Side-chain replacements in a minibinder against a DsbD N-terminal domain-containing protein

The starting design is a helical minibinder of 73 residues that rests its first and fourth helices on a surface made mostly of loops. Its target is the thiol:disulfide interchange protein DsbD N-terminal domain-containing protein from an Ignavibacteria bacterium.

Target sequence: MQLPLRTLATALILVFAAMNAGAQMQSGKEHVTFEKLGQITGSVGQTITVDVKAVIEEGWHTYGLTPTVGPDGLGPEPMTITAGPDTVLVAGKGITIVKGASKHRDEVWGADVEEVAGKVEIKVPLFLPAGLQQGVHNAVITVGFQMCDGQMCLAPEYIDLPIEILINNVRR

Starting design: SEEYYEQMALQEHAFLVKKGEIEDSPEVFEKLKELIKEAKEKGEGSDAWKELKALFKEAGDTNGLNNLKMLKR

The predicted pose of the binder on its target:
Amino acid sequence: MQLPLRTLATALILVFAAMNAGAQMQSGKEHVTFEKLGQITGSVGQTITVDVKAVIEEGWHTYGLTPTVGPDGLGPEPMTITAGPDTVLVAGKGITIVKGASKHRDEVWGADVEEVAGKVEIKVPLFLPAGLQQGVHNAVITVGFQMCDGQMCLAPEYIDLPIEILINNVRR
Amino acid sequence: SEEYYEQMALQEHAFLVKKGEIEDSPEVFEKLKELIKEAKEKGEGSDAWKELKALFKEAGDTNGLNNLKMLKR
């Protein structure tokens, strides 16, 4: 009794699929961990400052908030921070990286860069719009980043950090 | 290493397919990966490097151009 050729080909395909099962695109999210934001308290019309904290895996780094562009017009993607919805939370000006940033000349880009690695702390001013009712509101801070090691940069990623805003309007 | 060429090929294939610049096929993916390897091995003056640069530039693929620069390390 002869085995059909299709049976042999099917078994071969399964072996190849198993041997290649590990070929999968990496995500920059795999190399960073963000601390949960939790709840903040404020009143309408105030600007409050939230600390965004993260740990970047050893051997990996990202870039700061200021775009860096080399003489050929190329440069790494900058970090971005946005907030929303605008009816609840608006990111203010003056976002600063207060821990984990260092500046140096990067010969690949032909420019000075702000590299961000290790333990990272970012101060994010957040505006609480007029008209928010007293009580708890849900919002999101979105961090955009491009994670790189010494050989290449991964595709840019975005991470949503949920945050609760407790509006406690002492005044009318 | 071979892992890094695979990673770059995966990223650029997905982007270029989304832009409509290349076909979504295993044959085109493997050709892209081989171009990346050849560009690293032969350097900035090679035909492979020039072809990748032209492809990324035409597609508006800034990440591709950036990673091509990083291959020089």
């Amino acid at each position: 009794m002869q085995l059909p050729l299709r049976t042999l080909a099917t078994a071969l395909i399964l072996v190849f699929a198993a041997m290649n099962a590990g070929a999968q695109m990496q995500s920059g999210k795999e190399h960073v961990t963000f601390e949960k934001l939790g709840q903040i308290t404020g009143s309408v019309g105030q600007t409050i400052t939230v600390d965004v904290k993260a740990v970047i895996e050893e051997g990996w780094h990202t870039y700061g908030l200021t775009p860096t562009v080399g003489p050929d017009g190329l440069g790494p993607e900058p970090m971005t921070i946005t907030a929303g919805p605008d009816t609840v939370l608006v990111a203010g000006k003056g976002i600063t990286i207060v821990k984990g940033a260092s500046k140096h000349r990067d010969e690949v880009w032909g420019a000075d860069v702000e590299e961000v690695a290790g333990k990272v702390e970012i101060k994010v001013p957040l505006f609480l719009p007029a008209g928010l009712q007293q009580g708890v509101h849900n919002a999101v801070i979105t961090v955009g980043f491009q994670m790189c090691d010494g050989q290449m940069c991964l595709a840019p990623e975005y991470i949503d950090l949920p945050i609760e805003i407790l509006i406690n309007n002492v005044r009318r | 290493s071979e892992e890094y060429y695979e990673q770059m090929a995966l990223q650029e294939h997905a982007f270029l397919v989304k832009k409509g610049e290349i076909e979504d096929s295993p044959e085109v993916f493997e050709k892209l990966k081989e171009l990346i390897k050849e560009a690293k091995e032969k350097g900035e003056g090679s035909d492979a490097w020039k072809e990748l640069k032209a492809l990324f530039k035409e597609a508006g693929d800034t990440n591709g151009l950036n990673n091509l620069k990083m291959l020089k390390r």

Helix 1 lies along the target's Met25, Gln26 and the stretch from Asp149 to Ala155. Helix 4 reaches the same stretch, along with Asp72, Leu74, Trp109 and Gln146. All structures and binding changes here are computed predictions, not measurements. Each mutant is made from, and compared with, the working design, the best so far. Replaced residues are the binder's, and the partners they touch are the target's.

Asn66Ile changes a helix 4 residue that hydrogen-bonds to the Gly75 backbone and leans on Trp109. Adding it to the binder is predicted to make binding tighter. Isoleucine gives up the hydrogen bond but lies against Gly75, Trp109 and Cys153, and the binder's Asn67 also settles against Cys153. This largely nonpolar patch probably suits a branched hydrocarbon better than an amide. The mutant becomes the working design.

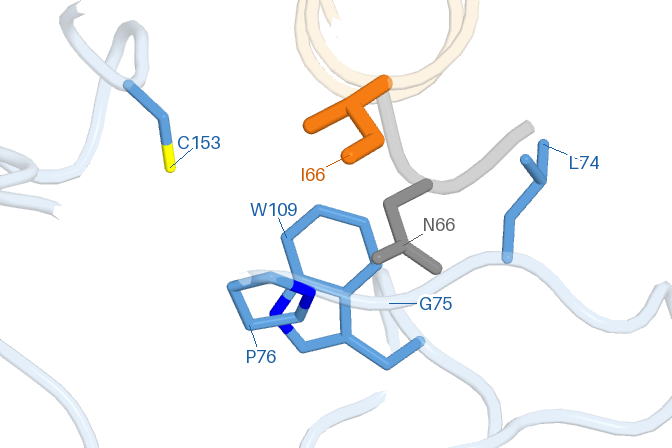
Asn66Ile, with the old side chain in gray, the new one in orange, and target residues including Gly75, Trp109 and Cys153 in blue. Only one of the repeated predictions is pictured each time, with dashes for its possible hydrogen bonds; the text goes by what most predictions agree on, which may be fewer bonds.

Tyr4Met, in helix 1, replaces a ring that hydrogen-bonds to Asp149 and touches Gln151 and Met152. Introducing it greatly increases the predicted affinity. Methionine keeps Gln151 and Met152 and lets go of Asp149. A flexible side chain may fit here more easily than a rigid ring, though the contacts alone do not explain so large a gain. Met4 is carried forward.

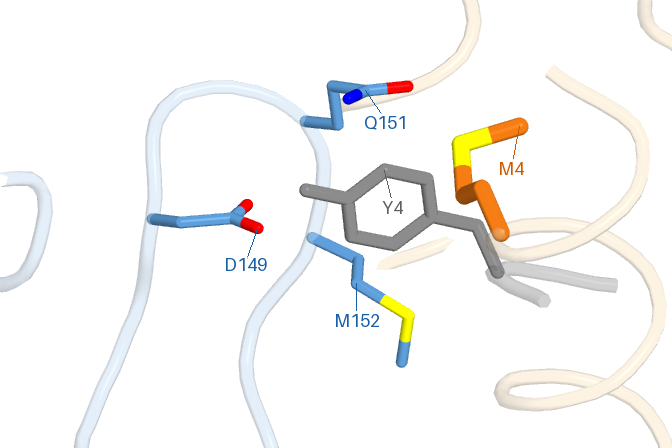
Tyr4Met beside the target's Asp149, Gln151 and Met152.

Glu6Ala+Glu21Asp+Asn67Tyr alters a helix 1 residue that grazes Ala23, a loop residue salt-bridged to Arg6, and a helix 4 residue that touches Met152 and Cys153 and hydrogen-bonds to the latter's backbone. The mutant is predicted to be strongly affinity-lowering and is dropped. The model cannot place it reliably, so its contacts are unknown. A bulky ring at position 67 is a plausible cause, but the replacements are not separated.

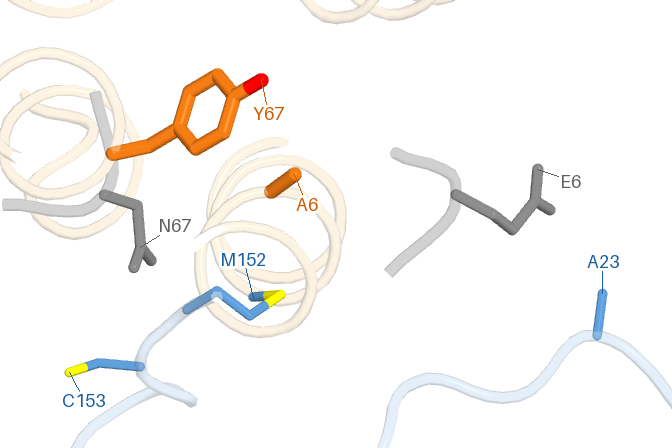
Asn67Tyr and Glu6Ala laid onto the earlier design's pose, near the target's Ala23, Met152 and Cys153.

Trp49Tyr changes a helix 3 residue that makes no lasting contact with the target. Adding it should leave predicted binding about the same. Tyrosine also stays clear of the interface, which probably explains the indifference, although the binder's Glu6 moves against Ala23. Trp49 stays.

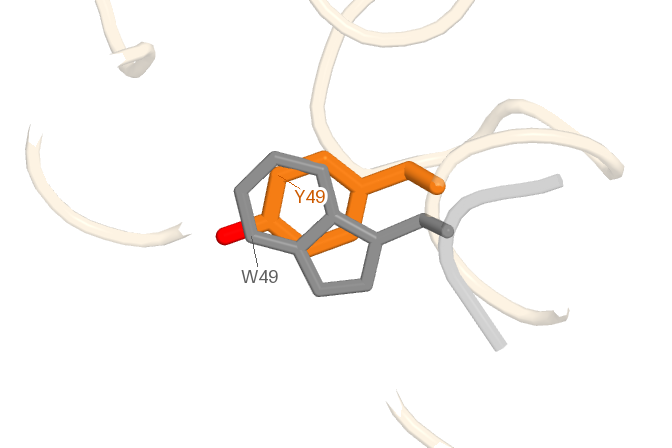
Trp49Tyr, with no target residue near enough to draw.

Leu10Glu replaces a helix 1 side chain resting on Gln24 and Met25. Introducing it decreases the computed affinity. Glutamate only brushes Met25, and a new contact between the binder's Ile66 and Leu74 does not compensate. A carboxylate is probably poor cover for the methionine, and Leu10 is kept.

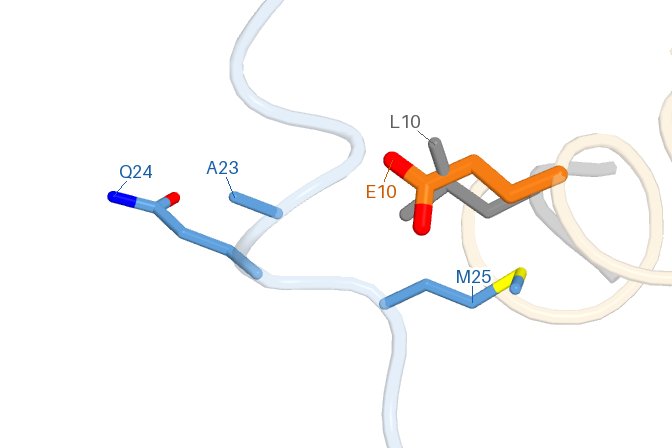
Leu10Glu next to the target's Ala23, Gln24 and Met25.

Val28Ile enlarges a helix 2 residue in faint contact with Leu5 and Leu8. This mutant is modelled as roughly affinity-preserving. Isoleucine finds no consistent partner, while the binder's Glu6 again meets Ala23. The position seems peripheral, and the working design is unchanged.

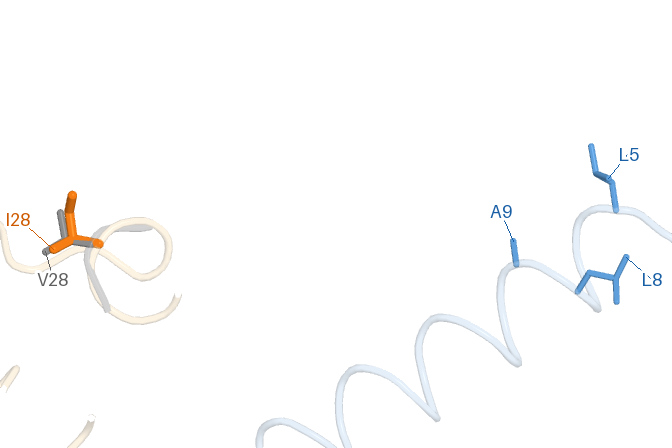
Val28Ile near the target's Leu5, Leu8 and Ala9.

Met4Tyr+Leu10Lys+Asn67Ile changes the residues that meet Gln151 and Met152, Gln24 and Met25, and Met152 and Cys153, respectively. Adding these is expected to make binding much weaker, and none is kept. Tyr4 regains its bond to Asp149 and Lys10 still touches Met25, but Ile67 leaves the target, losing the Cys153 backbone bond. The binder's Ile66 also loses Gly75, and its Met70 loses Trp109. Undoing Tyr4Met probably costs something in itself, so position 67 cannot take all the blame.

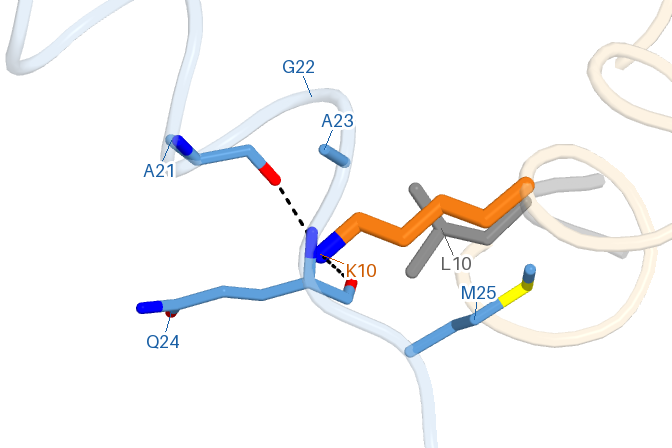
Leu10Lys alongside the target's Ala21 through Met25.

Ile22Val+Thr62Lys+Asn63Thr alters a loop residue that skims Leu5 and two helix 4 residues, Thr62 just reaching Glu77 and Asn63 hydrogen-bonded to Gln146. Introducing them increases the predicted affinity. Lys62 lies along Leu74 and forms a salt bridge with Glu77, Thr63 keeps the Gln146 bond, and Val22 is out of contact. The binder repositions: its Ile66 trades Gly75 for Leu74, its Gln11 loses a backbone bond to Ala155, and its Met70 leaves Trp109. The salt bridge is an attractive explanation but is not tested alone. All three replacements enter the working design.

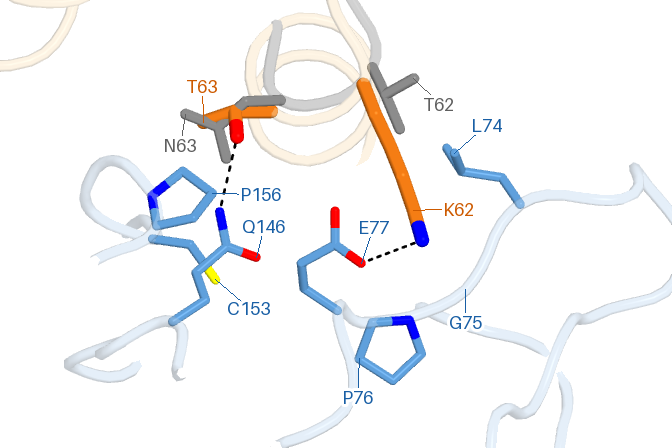
Asn63Thr and Thr62Lys among target residues including Leu74, Glu77 and Gln146.

Gln7Glu puts a charge on a helix 1 residue that touches Met25, Gln26, Met152 and Leu154 and hydrogen-bonds to the Gln26 backbone. The mutant is computed to be about affinity-preserving. Glutamate hydrogen-bonds to Gln26 and keeps Met152, but leaves Met25 and Leu154. As the binder resettles, its Leu10 loses Met25, its Gln11 regains Ala155, and its Lys31 and Leu32 reach Leu5. Gains and losses appear to cancel, and Gln7 remains.

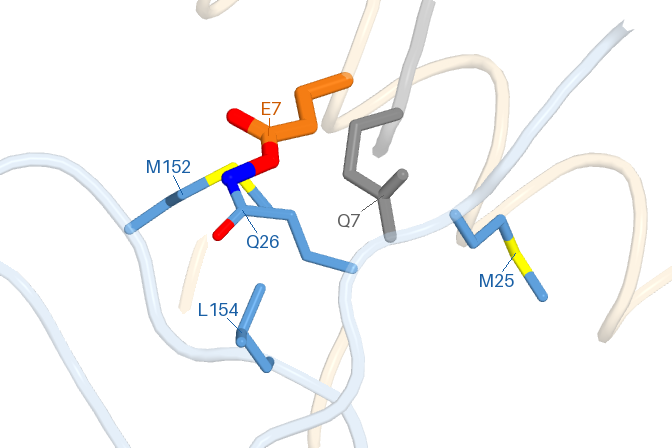
Gln7Glu with the target's Met25, Gln26, Met152 and Leu154.

Leu10Phe+Glu23Asp+Lys62Glu changes the residue on Met25, a loop residue away from the target, and the lysine that meets Leu74 and Glu77. Adding them is predicted to weaken binding. Phe10 only grazes Ala23 through Met25, Asp23 stays out of contact, and Glu62 puts a negative charge near Glu77. The binder's Met4 loses Gln151 and its Gln7 loses Gln26. Repulsion and a poorly seated ring could both contribute, and the mutant is set aside.

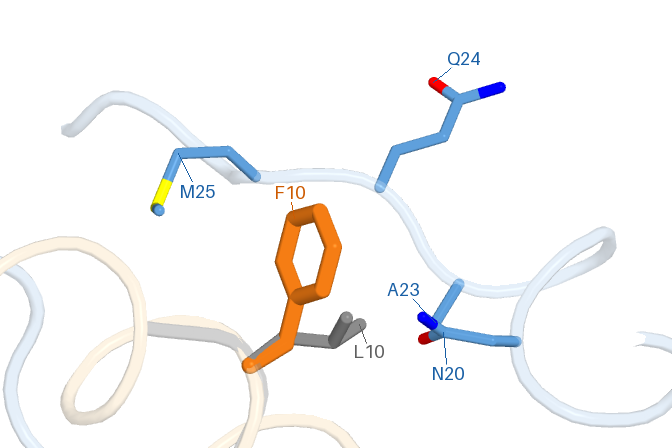
Leu10Phe, with the old binder laid onto the new pose, near the target's Ala23, Gln24 and Met25.

Met70Leu replaces a helix 4 side chain lying on Gln151 and Met152. Introducing it leaves the modelled affinity essentially unchanged. Leucine keeps Met152 and exchanges Gln151 for Val108. The binder adjusts, its Gln7 leaving Leu154 and bonding to the Gln24 backbone while its Gln11 recovers Ala155. Either nonpolar side chain seems adequate, and Met70 is retained.

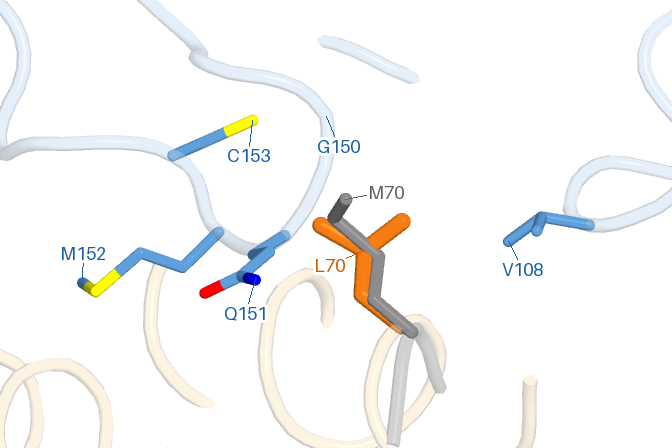
Met70Leu near the target's Val108, Gln151 and Met152.

Ser1Asp+Lys62Thr+Ile66Ser changes the first residue, in light contact with Gln151, the lysine paired with Glu77, and the isoleucine against Leu74, Trp109 and Cys153. This mutant is predicted to be affinity-lowering. Asp1 remains marginal, Thr62 loses Leu74 and the salt bridge, and Ser66 keeps only Trp109. Shortening the two helix 4 side chains probably explains the loss, though their shares are unknown. The working design stands.

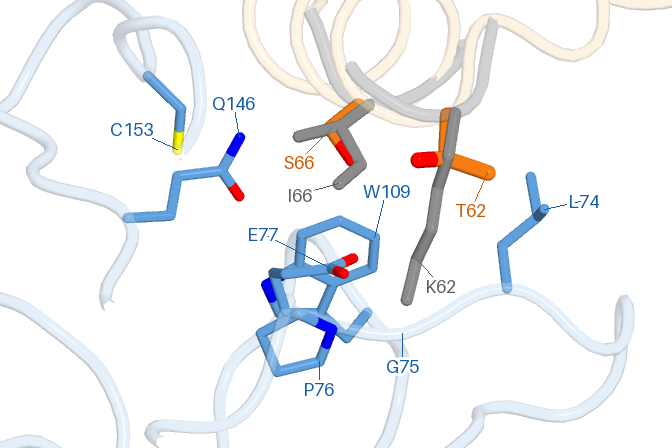
Ile66Ser and Lys62Thr with target residues including Leu74, Glu77, Trp109 and Cys153.

Gln7Phe replaces the amide that bonds to the Gln26 backbone between Met25, Met152 and Leu154. Adding it should make binding weaker, according to the model. The ring touches the same residues but cannot make the hydrogen bond, and the binder's Gln11 regaining Ala155 does not make up for it. Since glutamate is tolerated and also bonds to Gln26, a polar link there seems to matter. Gln7 is kept.

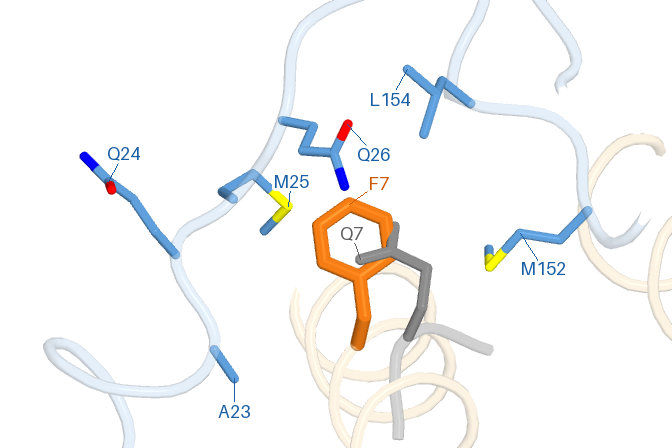
Gln7Phe among the target's Met25, Gln26, Met152 and Leu154.

Gln11Lys changes a helix 1 residue that touches Met25 and Leu154 and hydrogen-bonds to the Cys153 backbone. Introducing it sharply decreases the predicted affinity. Lysine keeps only Met25, and the binder's Met4 loses Met152 and its Gln7 loses Gln26, although its Ile66 and Met70 regain Gly75 and Trp109. The glutamine amide probably anchors helix 1 in a way that a longer, charged side chain cannot. Gln11 stays.

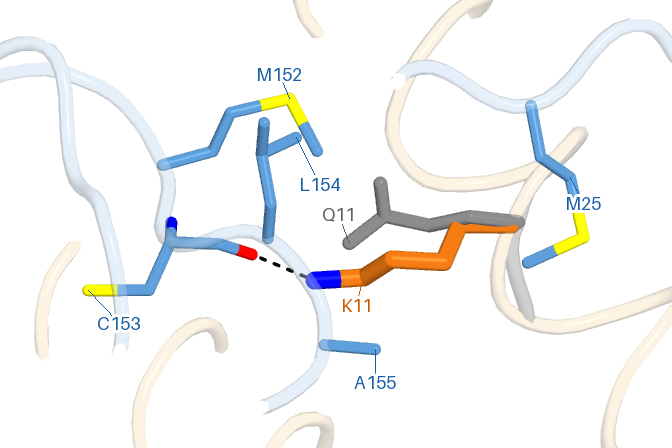
Gln11Lys, with the old binder laid onto the new pose, beside the target's Met25, Cys153, Leu154 and Ala155.

Leu10Arg replaces the leucine resting on Met25. The mutant is expected to be roughly affinity-preserving. Arginine keeps Met25, touches Ala23 and hydrogen-bonds to its backbone, while the binder's Gln11 regains Ala155. Its long stem probably covers the methionine as leucine does and glutamate does not. With no clear gain, Leu10 is retained.

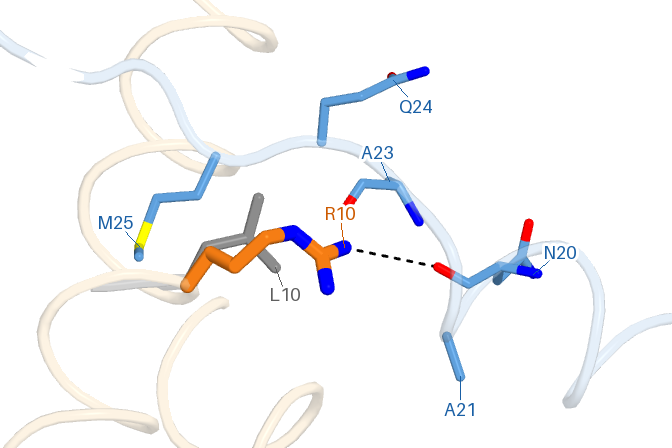
Leu10Arg near the target's Ala23, Gln24 and Met25.

The best design overall carries Tyr4Met+Ile22Val+Thr62Lys+Asn63Thr+Asn66Ile. It is predicted to bind far better than the starting design, with a confidently modelled interface.

Final design: SEEMYEQMALQEHAFLVKKGEVEDSPEVFEKLKELIKEAKEKGEGSDAWKELKALFKEAGDKTGLINLKMLKR

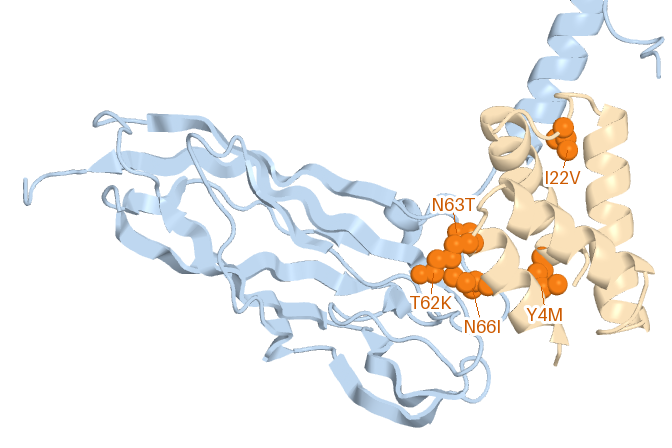
The whole final complex, with the target in pale blue, the binder in pale orange and the side chains that differ from the start as orange spheres.

The predictions favor a binder that grips the target's Gln151 to Leu154 stretch with both helices. On helix 1, they favor methionine over tyrosine at position 4, with Met8 also on Met152, and a polar side chain at 7 that can bond to Gln26. Position 10 takes leucine or arginine over Met25, and position 11 wants glutamine bonded to the Cys153 backbone.

On helix 4, they favor isoleucine at 66 against Leu74, Trp109 and Cys153, and accept methionine or leucine at 70. Lys62 opposite Glu77, a hydrogen bond from 63 to Gln146, and Asn67 on the Cys153 backbone are worth keeping, though the evidence comes from combined replacements. Leu65 on Leu74, Lys69 paired with Asp72, and Arg73 on Val108 complete the interface but are untested.

The predictions argue against phenylalanine at 7, glutamate at 10 and lysine at 11. Less certainly, they disfavor phenylalanine at 10, an acid at 62, serine at 66, and tyrosine or isoleucine at 67. Conservative replacements at the outlying positions 28 and 49 offer no computed gain.